The target is a CesD/SycD/LcrH family type III secretion system chaperone from Burkholderiales.

Target sequence: MTTLSPQGAKSPPPPINIANMKPEELWALQSTARSAFAEGQTLSEKLGVSPDEIKARYGTVSALCDKGQFAQALTGALELLLLAPTDWRSAFLVGTCLQRLNRPTEAVPYYSWVLAQTTSAAAQFRIGECMWAAGETNAARDAFLSVLNSTGKADPVHTLALTAAKSLPATAVPH

Starting minibinder sequence: DKMPKINTKAFEALRKEKQKLEKELEEAGGDSDELKMQLRKIEIEAVNVLLDYILRMIIKLRKDEKNN

Predicted starting complex, target first:
Amino acid sequence: MTTLSPQGAKSPPPPINIANMKPEELWALQSTARSAFAEGQTLSEKLGVSPDEIKARYGTVSALCDKGQFAQALTGALELLLLAPTDWRSAFLVGTCLQRLNRPTEAVPYYSWVLAQTTSAAAQFRIGECMWAAGETNAARDAFLSVLNSTGKADPVHTLALTAAKSLPATAVPH
Amino acid sequence: DKMPKINTKAFEALRKEKQKLEKELEEAGGDSDELKMQLRKIEIEAVNVLLDYILRMIIKLRKDEKNN
Repeated sequence: MTTLSPQGAKSPPPPINIANMKPEELWALQSTARSAFAEGQTLSEKLGVSPDEIKARYGTVSALCDKGQFAQALTGALELLLLAPTDWRSAFLVGTCLQRLNRPTEAVPYYSWVLAQTTSAAAQFRIGECMWAAGETNAARDAFLSVLNSTGKADPVHTLALTAAKSLPATAVPH
Repeated sequence: DKMPKINTKAFEALRKEKQKLEKELEEAGGDSDELKMQLRKIEIEAVNVLLDYILRMIIKLRKDEKNN
């Protein structure tokens, strides 16, 4: 006799739905995520959320972004990032959603997380855009120059960074 | 005319220290438990910072929806 399910599957993993969680449940979830990562796991592994479910959720969030539904996508992207914090693609989606919702300063940490996980000229460019929108002109210039220095002209982001750098004021006001 | 503080220094420091330690580990033949432990400690610290950002964002989104 062959089973399709592993032995000991006593309860299905609860779907994470942060929109409905009370503050104390959110704190408990964060604490669980911290403990899981310290133990060499992810929250998804500790909760029994399969890689296939993660992939399906990512597809749903990505489709919401494609439709311009960034508020809804943001919640889903945050859930994904909680479940698998080293998955830089979810952090990139969080940053994108926040930026499109006109929250550029809040997007920067998530794009910075992408850069901590992988090389991404796109994330570096997005940081430049967010810094520019926040009035941090010197930081924006530094980010765009970093894109230029790490990309060739064949990379579409190179042209975007060049255009952006030329558009910045020649002299930044100190902050 | 203060702008909001944007704190990316922890993640930037993580990126640089990871690159340094990964290079040192490669030069050691991939066989240094001390370097692997140092990398792991930095990753744990950075993930804890990320989780704080996520929680703060969730709470803020909940407030924005309820104050609608």

Everything said here about structures and binding comes from computational prediction, not from measurement.

## Candidate 1: Met3→Phe

It seemed from the prediction that the Met3→Phe variant bound about as strongly as the starting design, our reference until something bettered it. Met3, in the binder's first helix, had rested against the target's Ala134 and Glu136. Phenylalanine only grazed the target's Glu106, so the methionine's contacts were probably worth little.

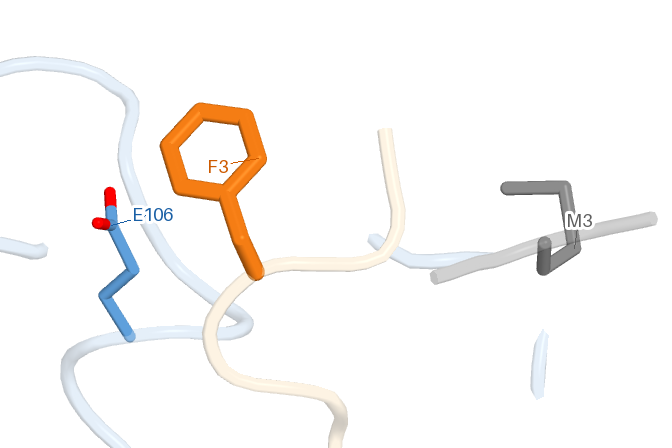
Met3→Phe near target Glu106, with the old binder laid onto the new pose, the old side chain gray, the new one orange and the target blue. In every panel, a dashed line is a polar contact in that particular model; the discussion ignores those that don't recur across predictions.

## Candidate 2: Ile44→Val

With Ile44→Val included, the binder was predicted to track the reference closely, and the edit was not kept. In the second helix, isoleucine had touched the target's Phe37 and Ala38. Valine, one carbon smaller, held on to Phe37 alone, which apparently sufficed. Elsewhere, binder Thr8 lost touch with target Ser112.

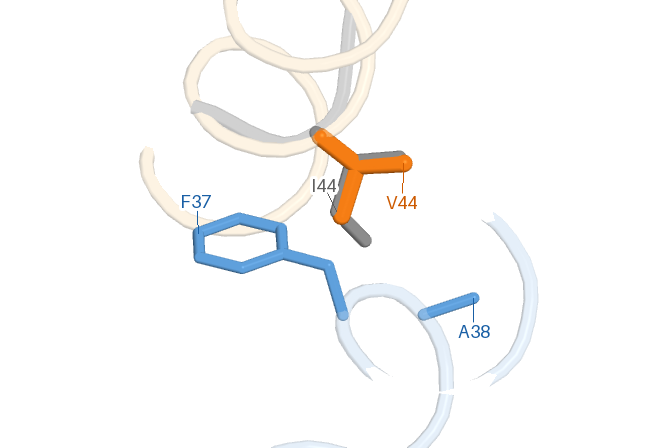
Ile44→Val beside target Phe37 and Ala38.

## Candidate 3: Met3→Leu

Next came Met3→Leu, whose computed binding was on par with that of the reference. Leucine, though hydrophobic like methionine, merely brushed the target's Ala134 and no longer reached Glu136. Loosening this contact again seemed harmless, and Met3 stayed.

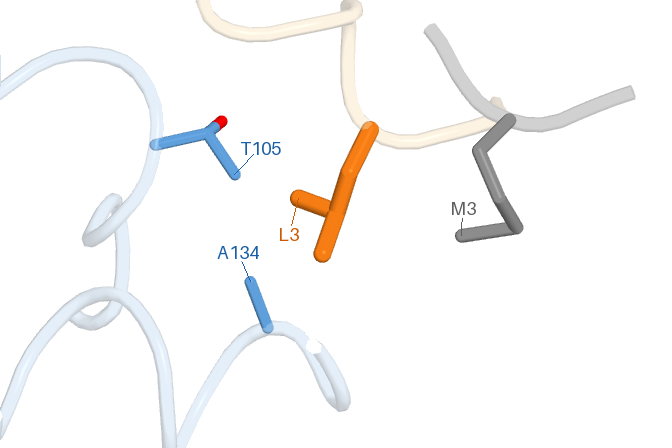
Met3→Leu near target Thr105 and Ala134, with the old binder overlaid on the new pose.

## Candidate 4: Asp64→Tyr

The Asp64→Tyr variant appeared, as modelled, to bind about as well as the reference. Near the end of the second helix, aspartate had formed a salt bridge with the target's Arg103, whereas tyrosine found no lasting partner. Charge pairs exposed to water often add little, which may have been the case here. The reference was unchanged.

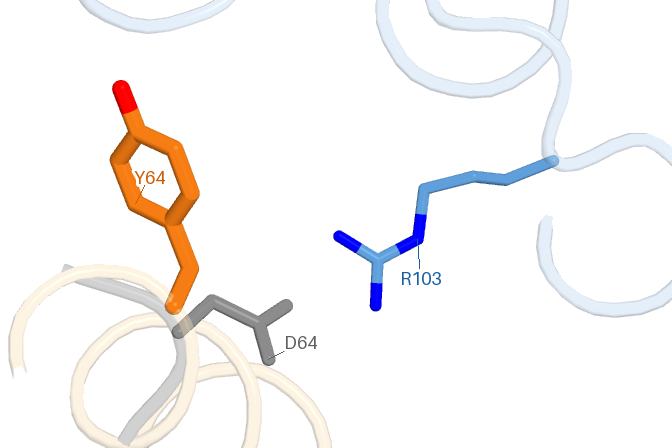
Asp64→Tyr with target Arg103.

## Candidate 5: Asp52→Asn

Carrying Asp52→Asn, the binder was expected to stay level with the reference. This second-helix aspartate had made a hydrogen bond to the target's Gln30 and a salt bridge with its Arg34. Neutral asparagine hydrogen-bonded to both, suggesting that a polar group could serve without the charge. Binder Thr8 also slipped off target Ser112, and the edit was left behind.

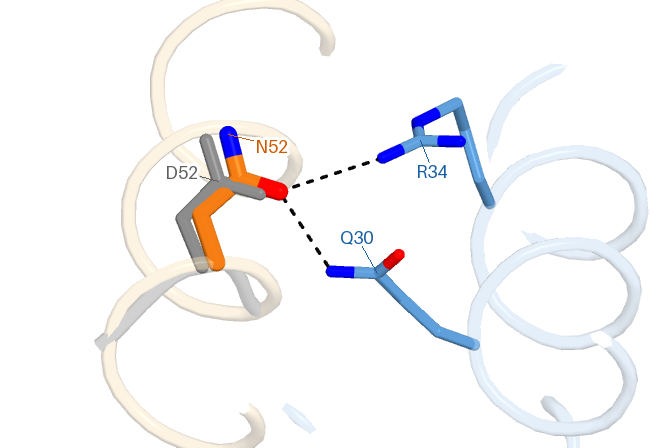
Asp52→Asn alongside target Gln30 and Arg34.

## Candidate 6: Ile54→Phe

For the Ile54→Phe variant, predicted binding was far weaker than that of the reference. Isoleucine, in the second helix, had nestled among the target's Leu78, Leu81 and Leu82. Phenylalanine gave up Leu81 and reached target Ile18 instead. Binder Lys60 also lost its salt bridge to target Glu106, although binder Asn48 gained a hydrogen bond to target Arg34. The rigid ring probably fitted this leucine patch poorly and shifted the helix. Ile54 stayed.

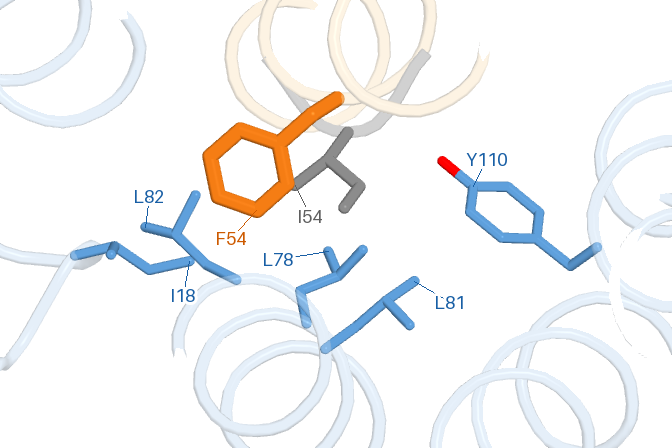
Ile54→Phe among target Ile18, Leu78, Leu81, Leu82 and Tyr110.

## Candidate 7: Leu55→Val

It seemed that Leu55→Val left modelled binding close to that of the reference. Leucine had lain against the target's Leu26, Trp27 and Gln30, and the shorter valine let go of Leu26. Hydrogen bonds to target Gln30 from the binder's Leu51 backbone and Asp52 also disappeared. None of these looked essential, but the edit was not adopted.

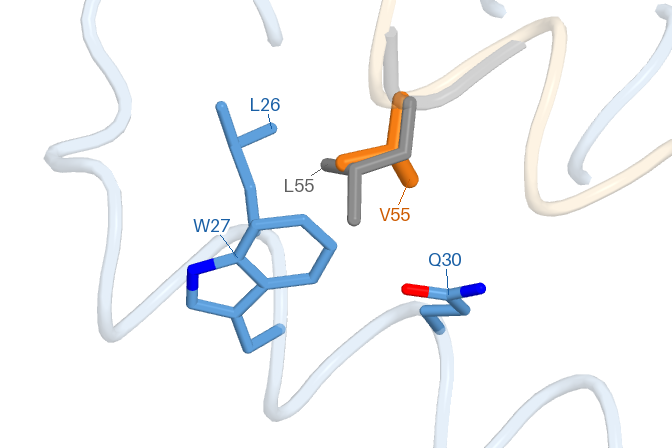
Leu55→Val beside target Leu26, Trp27 and Gln30.

## Candidate 8: Ile54→Tyr

With Ile54→Tyr in place, the binder was predicted to fall far short of the reference, and the edit was dropped. Like phenylalanine, tyrosine kept the target's Leu78 and Leu82 but lost Leu81.

The changes spread. Binder Thr8 left target Ser112, binder Leu50 left target Pro85, and binder Tyr53 traded a backbone hydrogen bond with target Tyr110 for packing. New contacts from binder Ile6 to target Pro109 and binder Ile58 to target Leu78 did not compensate. Since both rings fared badly, bulk and shape were likelier causes than the hydroxyl.

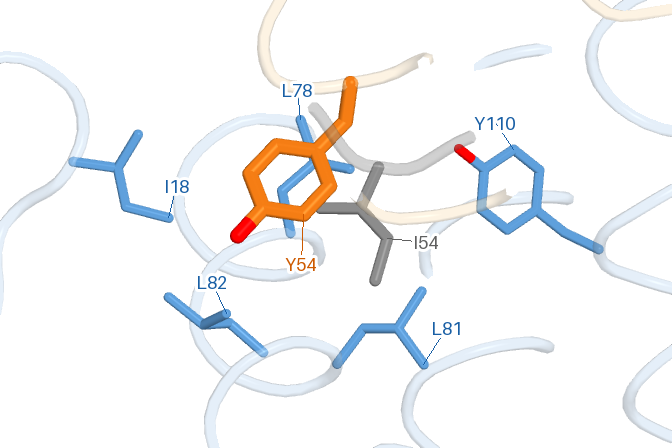
Ile54→Tyr among target Ile18, Leu78, Leu81, Leu82 and Tyr110.

## Candidate 9: Met3→Ala

Here the variant was Met3→Ala, and its computed binding roughly matched that of the reference. Alanine lost the target's Ala134 and only skimmed Glu136. With aromatic, branched and tiny replacements all behaving alike, this side chain seemed to contribute little. The reference stood.

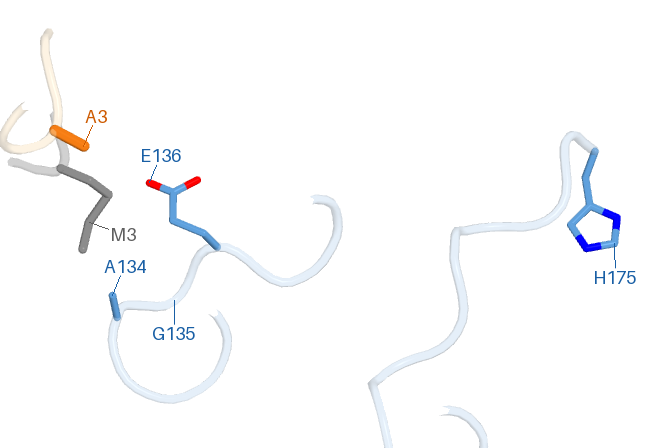
Met3→Ala near target Ala134, Gly135, Glu136 and His175.

## Candidate 10: Leu14→Tyr

The Leu14→Tyr variant appeared in the prediction to bind more strongly than the reference. From the first helix, leucine had made only glancing contact with the target's Trp113, Ala116 and Gln117. Tyrosine settled against Trp113 and Ala116, although binder Thr8 lost target Ser112. The longer, flatter side chain plausibly covered a surface that leucine could hardly reach. This candidate became the reference.

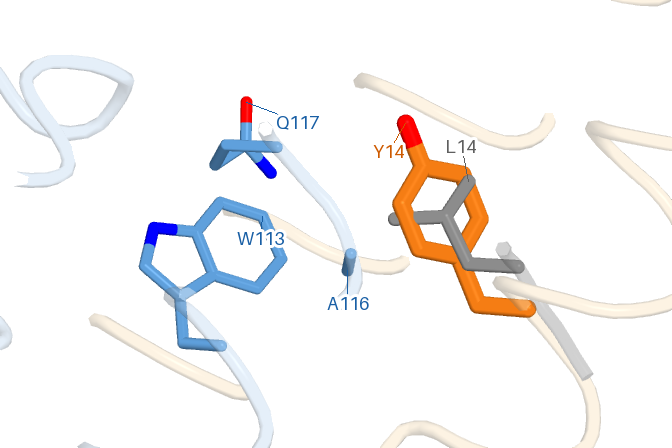
Leu14→Tyr with target Trp113, Ala116 and Gln117.

## Candidate 11: Leu55→Ile

With Leu55→Ile added, the binder was expected to keep pace with the new reference. Isoleucine retained the target's Gln30 but exchanged Leu26 and Trp27 for Leu82. One hydrophobic surface apparently stood in for another, and Leu55 remained.

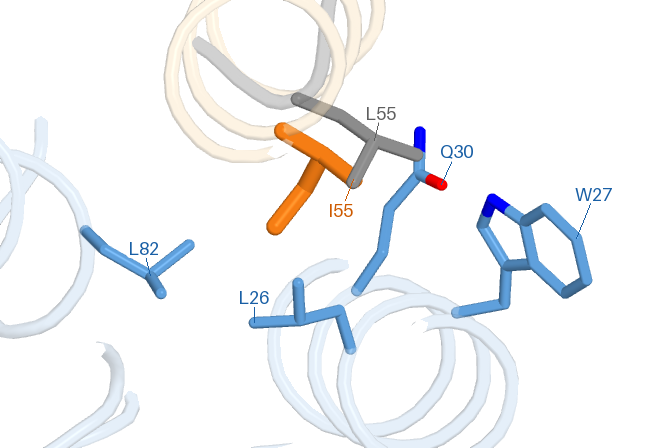
Leu55→Ile near target Leu26, Trp27, Gln30 and Leu82.

## Candidate 12: Ile54→Leu

Then came Ile54→Leu, with predicted binding on par with that of the reference. Leucine lost the target's Leu78, kept Leu81 and Leu82, and picked up Tyr110. It thus preserved the Leu81 contact that both rings had given up, supporting the idea that this patch suited a medium-sized aliphatic side chain. The reference kept isoleucine.

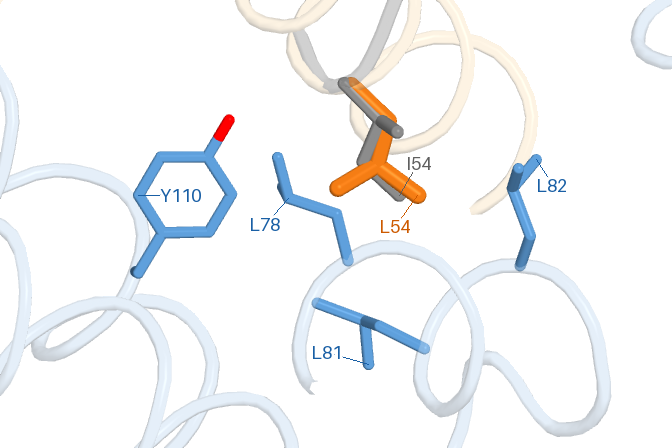
Ile54→Leu among target Leu78, Leu81, Leu82 and Tyr110.

## Candidate 13: Arg62→Lys

It seemed from the model that Arg62→Lys bound about as strongly as the reference. Late in the second helix, arginine had hydrogen-bonded to the backbone of the target's Ile18, Ala19 and Met21. Lysine did the same and also leaned on target Leu26, while binder Ile6 gained contact with target Val108. Either positively charged donor appeared to suit those carbonyls, and Arg62 stayed.

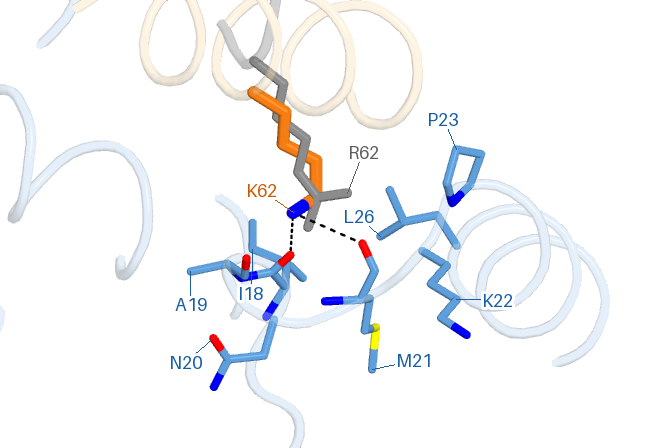
Arg62→Lys beside target Ile18 through Pro23 and Leu26.

## Candidate 14: Leu55→Phe

With Leu55→Phe included, the binder was predicted to follow the reference closely, and the edit was not carried forward. Phenylalanine kept the target's Leu26 and Gln30, lost Trp27, and added Leu29 and Leu82. Position 55 apparently had room for a ring where its neighbour did not, though the wider contact brought no clear benefit.

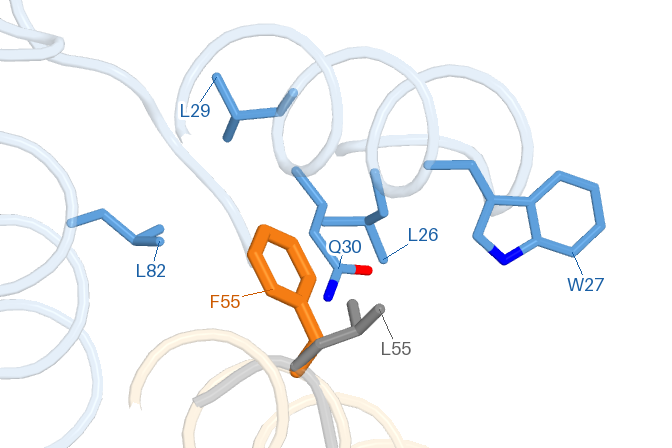
Leu55→Phe with target Leu26, Trp27, Leu29, Gln30 and Leu82.

## Candidate 15: Asn7→Ala

For the Asn7→Ala variant, computed binding was stronger than that of the reference. Asparagine, in the first helix, had no stable contact with the target, whereas alanine sat against its Pro109. Binder Pro4 also gained target Glu106 and Pro109, and binder Arg15 hydrogen-bonded to the backbone of target Leu115. The backbone hydrogen bond between binder Tyr53 and target Tyr110 was lost.

Alanine is small, nonpolar and favors helices, so it may have steadied this stretch and let it lie closer to the target. The edit was kept.

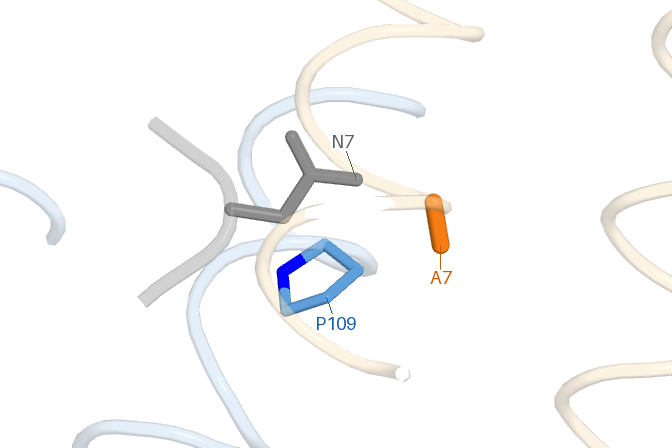
Asn7→Ala at target Pro109, with the old binder overlaid on the new pose.

## What the predictions favored

The best design combined Leu14→Tyr and Asn7→Ala. It was predicted to bind far better than the start, with a confidently modelled interface.

Its sequence: DKMPKIATKAFEAYRKEKQKLEKELEEAGGDSDELKMQLRKIEIEAVNVLLDYILRMIIKLRKDEKNN

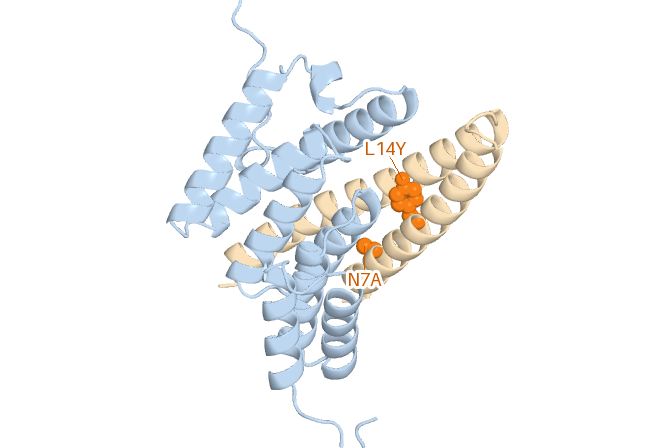
The whole complex, with the target pale blue, the binder pale orange and the side chains that differ from the start as orange spheres.

In the models, the binder's second helix supplied the hydrophobic core of the interface. Val47, Leu50 and Ile54 covered a target surface that included Phe37, Leu78, Leu81, Leu82, Pro85, Tyr110 and Trp113. Of those binder positions only 54 was varied, and the predictions favored isoleucine or leucine there. The gains came from the first helix, on either side of binder Phe11: a small alanine at 7 against target Pro109, and an aromatic tyrosine at 14 against target Trp113 and Ala116.

Other binder positions were more forgiving when edited singly. Position 55 accepted hydrophobic side chains from valine to phenylalanine, 44 took isoleucine or valine, 52 aspartate or asparagine, and 62 arginine or lysine. Neither Met3 nor the Asp64 salt bridge appeared necessary.

For this target, then, the predictions favored fitting the first helix closely against the Pro109 to Ala116 stretch, and keeping aromatic rings out of binder position 54, where the second helix met the leucine patch.